Antibody Fv variants against a putative Fis-like DNA-binding protein

The target was a putative Fis-like DNA-binding protein from Gammaproteobacteria.

Target sequence: MRRPTLQQSVEEAVNEYLDIMEDQPVRDLYEMVISQVEPSLLNCVKKHNRDNQSQMAIMLGINRATLRKKLRKYSLL

The site comprised two helical stretches and the loop between them. The binder was an antibody Fv, and residues are numbered sequentially along each chain shown.

Starting design: VH: QVQLVQSGAEVKKPGASVKVSCKASGYTRTEAIINWVRQAPGQGLEWMGEINPLTGKPYYDEKFQGRVTMTRDTSISTAYMELSRLRSDDTAVYYCARRDLGPGYFEEYWGQGTTVTVSS VL: DIQMTQSPSFLSASVGDRVTITCRASQSIGKLVAWYQQKPEKAPKRLIYKASNLLSGVPSRFSGSGSGTEFTLTISSLQPEDFATYYCQQNKEFPLTFGQGTKLEIK

Predicted complex (target, then binder):
Amino acid sequence: MRRPTLQQSVEEAVNEYLDIMEDQPVRDLYEMVISQVEPSLLNCVKKHNRDNQSQMAIMLGINRATLRKKLRKYSLL
Amino acid sequence: QVQLVQSGAEVKKPGASVKVSCKASGYTRTEAIINWVRQAPGQGLEWMGEINPLTGKPYYDEKFQGRVTMTRDTSISTAYMELSRLRSDDTAVYYCARRDLGPGYFEEYWGQGTTVTVSS
Amino acid sequence: DIQMTQSPSFLSASVGDRVTITCRASQSIGKLVAWYQQKPEKAPKRLIYKASNLLSGVPSRFSGSGSGTEFTLTISSLQPEDFATYYCQQNKEFPLTFGQGTKLEIK
Repeated sequence: MRRPTLQQSVEEAVNEYLDIMEDQPVRDLYEMVISQVEPSLLNCVKKHNRDNQSQMAIMLGINRATLRKKLRKYSLL
Repeated sequence: QVQLVQSGAEVKKPGASVKVSCKASGYTRTEAIINWVRQAPGQGLEWMGEINPLTGKPYYDEKFQGRVTMTRDTSISTAYMELSRLRSDDTAVYYCARRDLGPGYFEEYWGQGTTVTVSS
Repeated sequence: DIQMTQSPSFLSASVGDRVTITCRASQSIGKLVAWYQQKPEKAPKRLIYKASNLLSGVPSRFSGSGSGTEFTLTISSLQPEDFATYYCQQNKEFPLTFGQGTKLEIK
């Protein structure tokens, strides 16, 4: 089986959700998608850097204050 | 497969609050929207609002704005509906409902209902 | 808010009858209507979504039709277990309002 790209995986998941939800209104789709993606990204980076937040921030390309806000949002502190 | 089990009946006085729980068990999908619907004695169904368990963001019918709070705790697969400043006309059976997005596409599961009686 | 008006509010019929329940939306909702069955002291059960699609396990004697503002639920040959209250619900926009219900009783 061909491995999908990140873009293809997101498109497939969003399109599937929209198909399933075609009989009702959809709201907050942006937050829904981001809240599924960000924790997984943070967990992978956290494990890779052994919880070193300075290194995590560098790897993610965000400042440490932003990183801590996201970690708190998902109860990953 | 999917079961929604709601908390037990409540008797409340006017001005009080009630918090009803709705716990999902069995084969579940976490993406389902959870709706809250109530039914006064001898009356029809009334949609109160919904919550997306993935975001925790609710949407309320305007009639309940300021009195209702819908929340969830994903770690125990439980949704909550709290209604404050209760009046006698809030006496009803309160239902939670959700659609399972897994093998049973478009299947909709309902809790057994929670009777809330508001009397002086 | 979109109002859903059912007719009739009350219907008396015999086993074997063909029954039609009507629901009118206060504005166009396309095909975004669901139909529910509720038996006494039980939670509602969804029968139909998108006006005409039967959910799994719903008997084929149930059917739905309509688009825009008028919708119907038809039971082609009533069975004893079909005596219940029926609700339509619009799924076009929030709040997801129900009709007032149609009580179907045995004659």

The target's helices presented nonpolar I20, M21 and M32 alongside E16, Y17, E31, S35 and Q36. Its loop was rich in charge and contributed E22, D23, Q24, P25, R27 and D28. All structures and outcomes came from computational prediction, and none was measured at the bench.

1. Heavy-chain G102->I was predicted to be helpful relative to the starting design. The glycine in CDR-H3 had made no consistent contact, and isoleucine only grazed target I20. Elsewhere, heavy-chain N52 and L54 gained contact with target Y17, heavy-chain T55 shifted from target E31 to D28, and heavy-chain E50 lost its salt bridge to target R27. The benefit may have come from a change in loop shape or seating. The swap was carried forward.

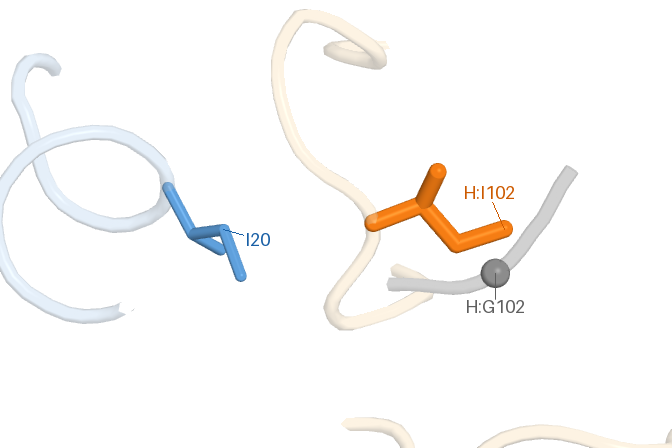
Heavy-chain G102->I beside target I20, with the old residue in gray, the new one in orange and target residues in blue. Here and below, any dashes link polar atoms that lie close in one sampled model; the text goes by what most predictions agree on, which may be fewer bonds.

2. Heavy-chain F106->Y scored about level with the best design so far. Phenylalanine in CDR-H3 lay against target E22 and D23, and tyrosine kept those contacts while adding a hydrogen bond to E22. That bond may only have repaid the cost of taking its partners away from water. Phenylalanine stayed.

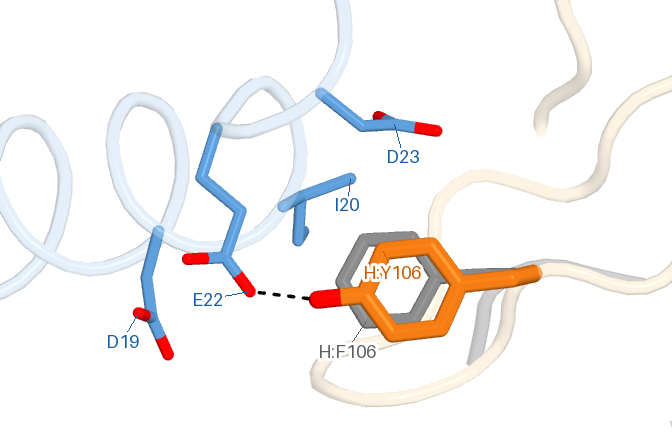
Heavy-chain F106->Y with target D19, I20, E22 and D23.

3. Heavy-chain T55->I came out ahead in the prediction. Threonine in CDR-H2 had rested against target D28 and M32, and isoleucine reached E31 as well. A larger, nonpolar side chain plausibly fitted better against the methionine and the carbon portions of the acidic residues. This became the best design so far.

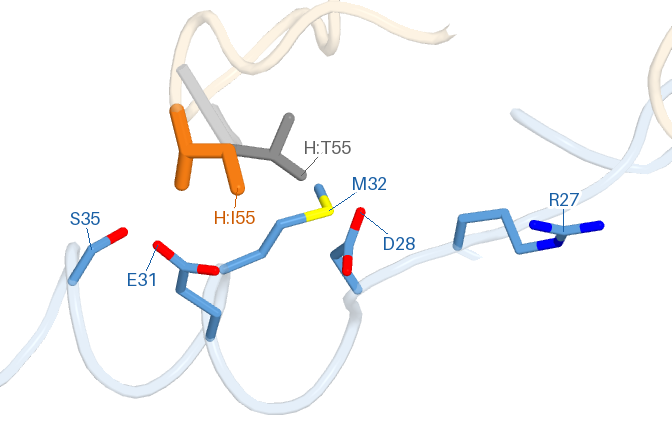
Heavy-chain T55->I with target R27, D28, E31, M32 and S35.

4. Heavy-chain P103->K was predicted to be harmful. Proline in CDR-H3 had covered target E16 and I20, whereas lysine touched only E16 and formed no salt bridge with it. Other contacts shifted too: heavy-chain K57 gained a salt bridge to target E31, while heavy-chain I33, L54 and F106 lost target M21, Y17 and E22, respectively. Proline probably supplied both nonpolar contact and loop rigidity, and it was kept.

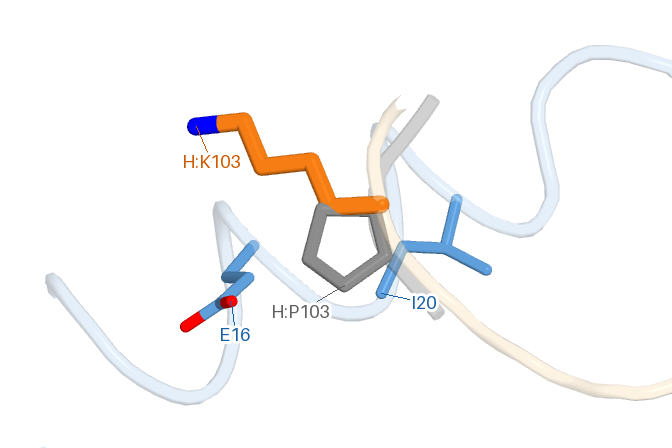
Heavy-chain P103->K beside target E16 and I20.

5. Heavy-chain N52->D and I55->V together scored below the best design so far. Aspartate touched target M32 as asparagine had, while the shorter valine kept M32 but lost D28 and E31. New contacts from heavy-chain I33 and E50 to target Q24 did not compensate. Either reduced packing or an added negative charge near an acidic surface could have been responsible. Neither swap was retained.

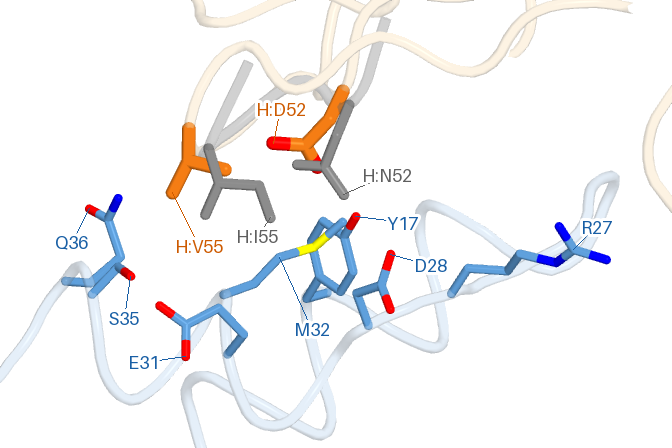
Heavy-chain N52->D and I55->V with target Y17, R27, D28, E31, M32, S35 and Q36.

6. Light-chain K50->G came out behind in the prediction. The CDR-L2 lysine had lain along target E22 and D23 and formed a salt bridge with E22. Glycine made no lasting contact, although heavy-chain I33 picked up target Q24. The result suggested that a long, positive side chain suited this acidic part of the loop, and lysine remained.

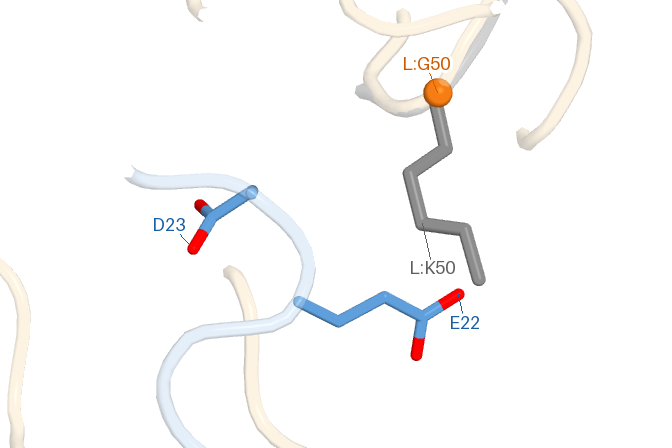
Light-chain K50->G beside target E22 and D23.

7. The pairing of heavy-chain N52->G and I55->L was predicted to be harmful. Glycine gave up the asparagine's contact with target M32. Leucine merely brushed target D28, where isoleucine had met D28, E31 and M32. Leucine's different branching or a loop loosened by glycine might have spoiled the fit, but this round could not separate them. Both swaps were dropped.

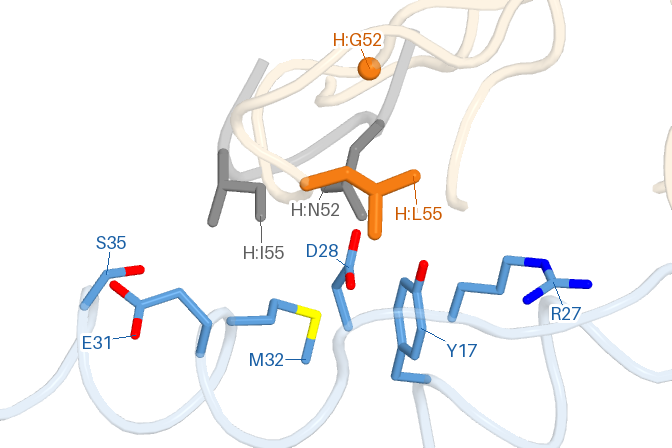
Heavy-chain N52->G and I55->L with target Y17, R27, D28, E31, M32 and S35.

8. Light-chain F94->E scored below the best design so far. Phenylalanine in CDR-L3 had sat against target P25 and R27, and glutamate still touched both while adding a salt bridge to R27. An aromatic ring offers a broad face to proline and arginine, which apparently mattered more here than charge pairing. Phenylalanine was retained.

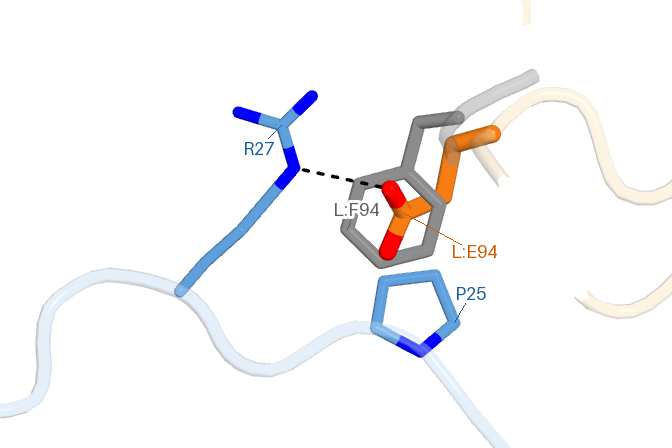
Light-chain F94->E beside target P25 and R27.

9. Heavy-chain I102->W came out far behind in the prediction. Isoleucine had made only glancing contact with target I20. The tryptophan variant could not be placed reliably on the target, so there were no new contacts to interpret. Its large, rigid ring may have crowded the interface or distorted CDR-H3. The swap was discarded.

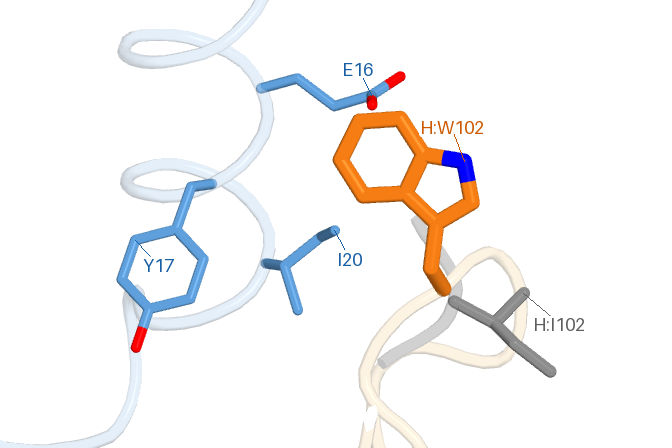
Heavy-chain I102->W laid onto the earlier design's pose, with target E16, Y17 and I20.

10. Heavy-chain L54->Y was predicted to be harmless but brought no gain. Leucine in CDR-H2 had contacted target Y17 and M32, and tyrosine extended that patch to Q36. The position seemed to have room for a ring, with leucine already supplying the useful packing. The best design so far was unchanged.

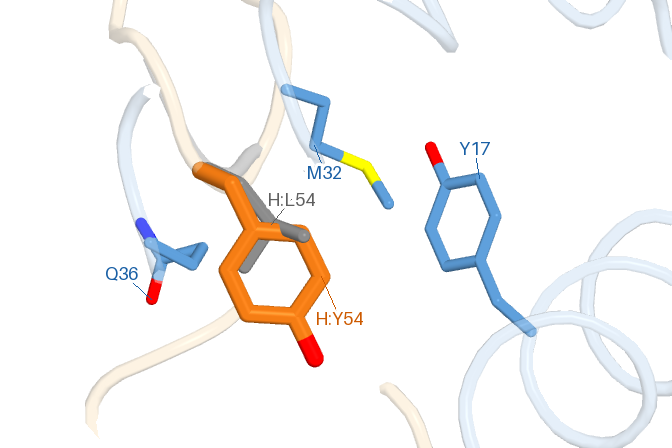
Heavy-chain L54->Y with target Y17, M32 and Q36.

11. Heavy-chain G56->P and K57->R together scored above the best design so far. Glycine had had no stable partner, whereas proline settled against target E31 and S35. Arginine exchanged the lysine's packing and salt bridge at target D28 for a backbone hydrogen bond with target R27. Added surface, a stiffer CDR-H2 or the new bond may have helped, and neither swap could be credited alone. Both were carried forward.

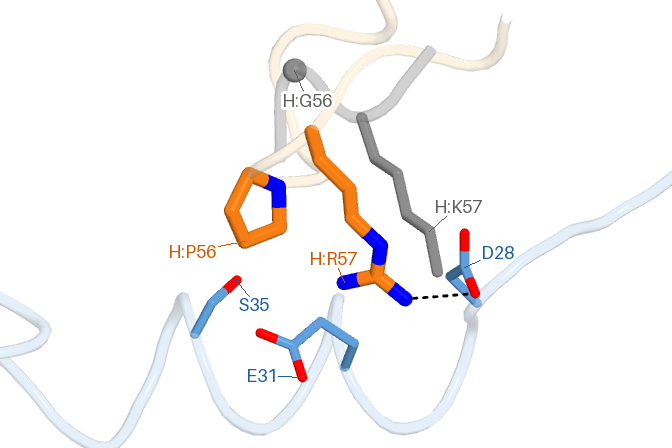
Heavy-chain G56->P and K57->R with target D28, E31 and S35.

12. Heavy-chain I33->T with F106->R came out about even in the prediction. Threonine in CDR-H1 lost the isoleucine's contact with target M21. Arginine replaced the ring's packing against target E22 and D23 with packing and a salt bridge at E22, plus a hydrogen bond to the target D19 backbone. A loss and a gain may have cancelled, or both swaps may have mattered little. Neither was kept.

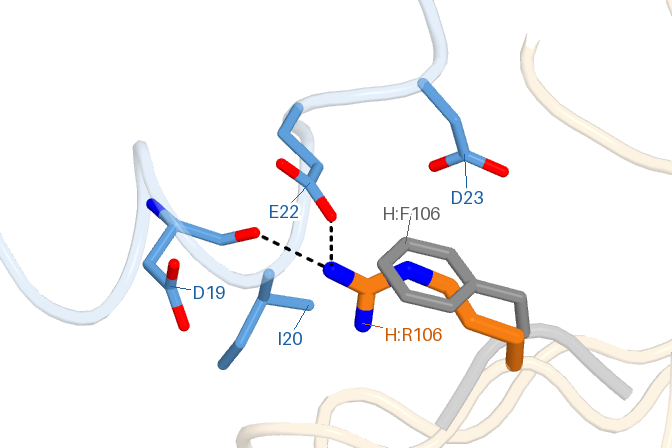
Heavy-chain F106->R with target D19, I20, E22 and D23.

13. Heavy-chain L101->V was predicted to be harmful. Both side chains lay against target I20, so the contacts alone did not explain the drop. Valine is shorter and branches nearer the backbone, which might have loosened the fit or altered CDR-H3. Leucine stayed.

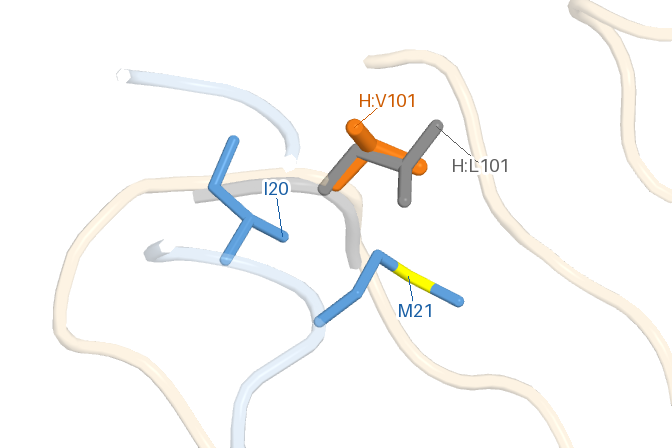
Heavy-chain L101->V beside target I20 and M21.

14. Heavy-chain N52->L came out behind the best design so far. In that design, asparagine formed a hydrogen bond to target Y17, whereas leucine only skimmed Y17 and R27. Heavy-chain L54 also lost target Y17, and heavy-chain P56 lost target S35. The small polar amide appeared to help seat CDR-H2, a reading consistent with rounds 5 and 7. Asparagine was kept.

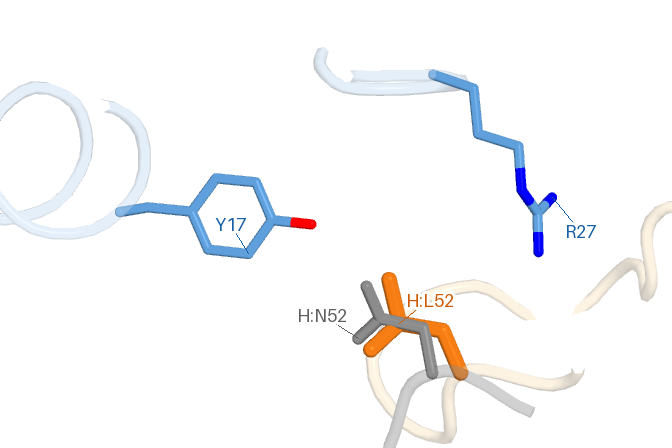
Heavy-chain N52->L beside target Y17 and R27.

15. Heavy-chain Y59->H and R99->V together scored far below the best design so far. Histidine preserved the tyrosine's contact with target R27 and added a hydrogen bond to D28. Valine in CDR-H3 lost the arginine's salt bridge to target D23 and its hydrogen bond to the I20 backbone, leaving a faint touch on Q24. Heavy-chain E50 and I55 also disengaged from target R27. Loss of the arginine seemed the likelier cause, though it was not tested alone. Both swaps were dropped.

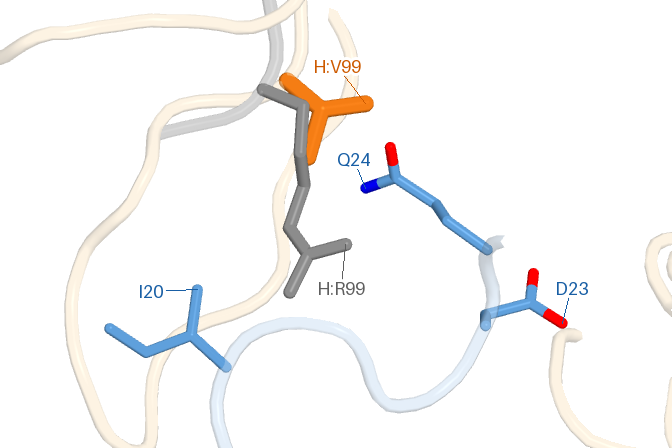
Heavy-chain R99->V with target I20, D23 and Q24.

16. Heavy-chain I102->M was predicted to be harmless, with no advantage. Methionine grazed target I20 much as isoleucine had. Its flexible chain could presumably adapt to a space that had not suited tryptophan. Isoleucine remained.

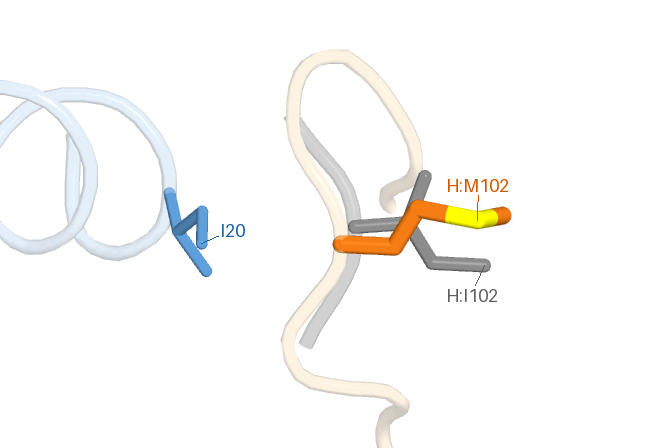
Heavy-chain I102->M beside target I20.

17. Heavy-chain I102->T with light-chain N91->T scored about the same as the best design so far. The heavy-chain threonine, like isoleucine, only brushed target I20. In CDR-L3, the asparagine's light contact with target D23, Q24 and P25 gave way to packing against Q24 and a hydrogen bond to the D23 backbone. The swaps may have been individually neutral or may have offset each other. Neither was carried forward.

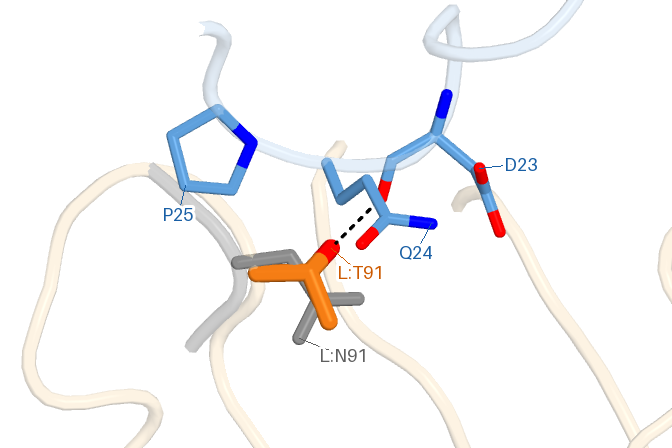
Light-chain N91->T with target D23, Q24 and P25.

The best design overall came from round 11 and carried heavy-chain T55->I, G56->P, K57->R and G102->I, with the light chain unchanged. It came out far ahead of the start in the prediction, although confidence in its modelled interface was only moderate.

Final design: VH: QVQLVQSGAEVKKPGASVKVSCKASGYTRTEAIINWVRQAPGQGLEWMGEINPLIPRPYYDEKFQGRVTMTRDTSISTAYMELSRLRSDDTAVYYCARRDLIPGYFEEYWGQGTTVTVSS VL: DIQMTQSPSFLSASVGDRVTITCRASQSIGKLVAWYQQKPEKAPKRLIYKASNLLSGVPSRFSGSGSGTEFTLTISSLQPEDFATYYCQQNKEFPLTFGQGTKLEIK

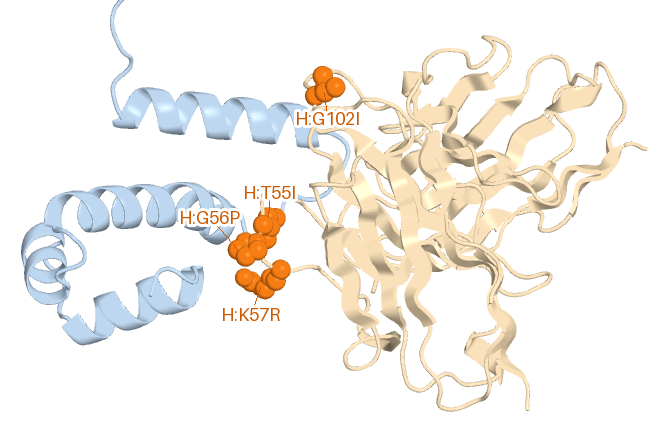
The whole final complex, with the target in pale blue, the binder in pale orange and side chains that differ from the start as orange spheres.

The predictions favored a binder that met the target's helices with nonpolar side chains and the acidic part of its loop with positive ones. Around target I20, they favored heavy-chain L101 and P103, with a medium-sized residue such as isoleucine or methionine between them. Around target Y17, E31, M32 and S35, they favored a small amide at heavy-chain 52, leucine or tyrosine at 54, isoleucine at 55, and P56 paired with R57.

At the loop, heavy-chain R99 and light-chain R46 formed salt bridges with target D23, light-chain K50 with target E22, and heavy-chain E50 with target R27, though only K50 was tested alone. Target P25 and R27 were better matched by an aromatic ring at light-chain 94 than by an acid, with light-chain L96 and heavy-chain Y59 completing that patch.

The changes to avoid, by these predictions, were tryptophan at heavy-chain 102, valine at 101, lysine at 103, leucine at 52, and loss of light-chain K50 or, probably, heavy-chain R99. An extra hydrogen bond or salt bridge did not by itself ensure better predicted binding.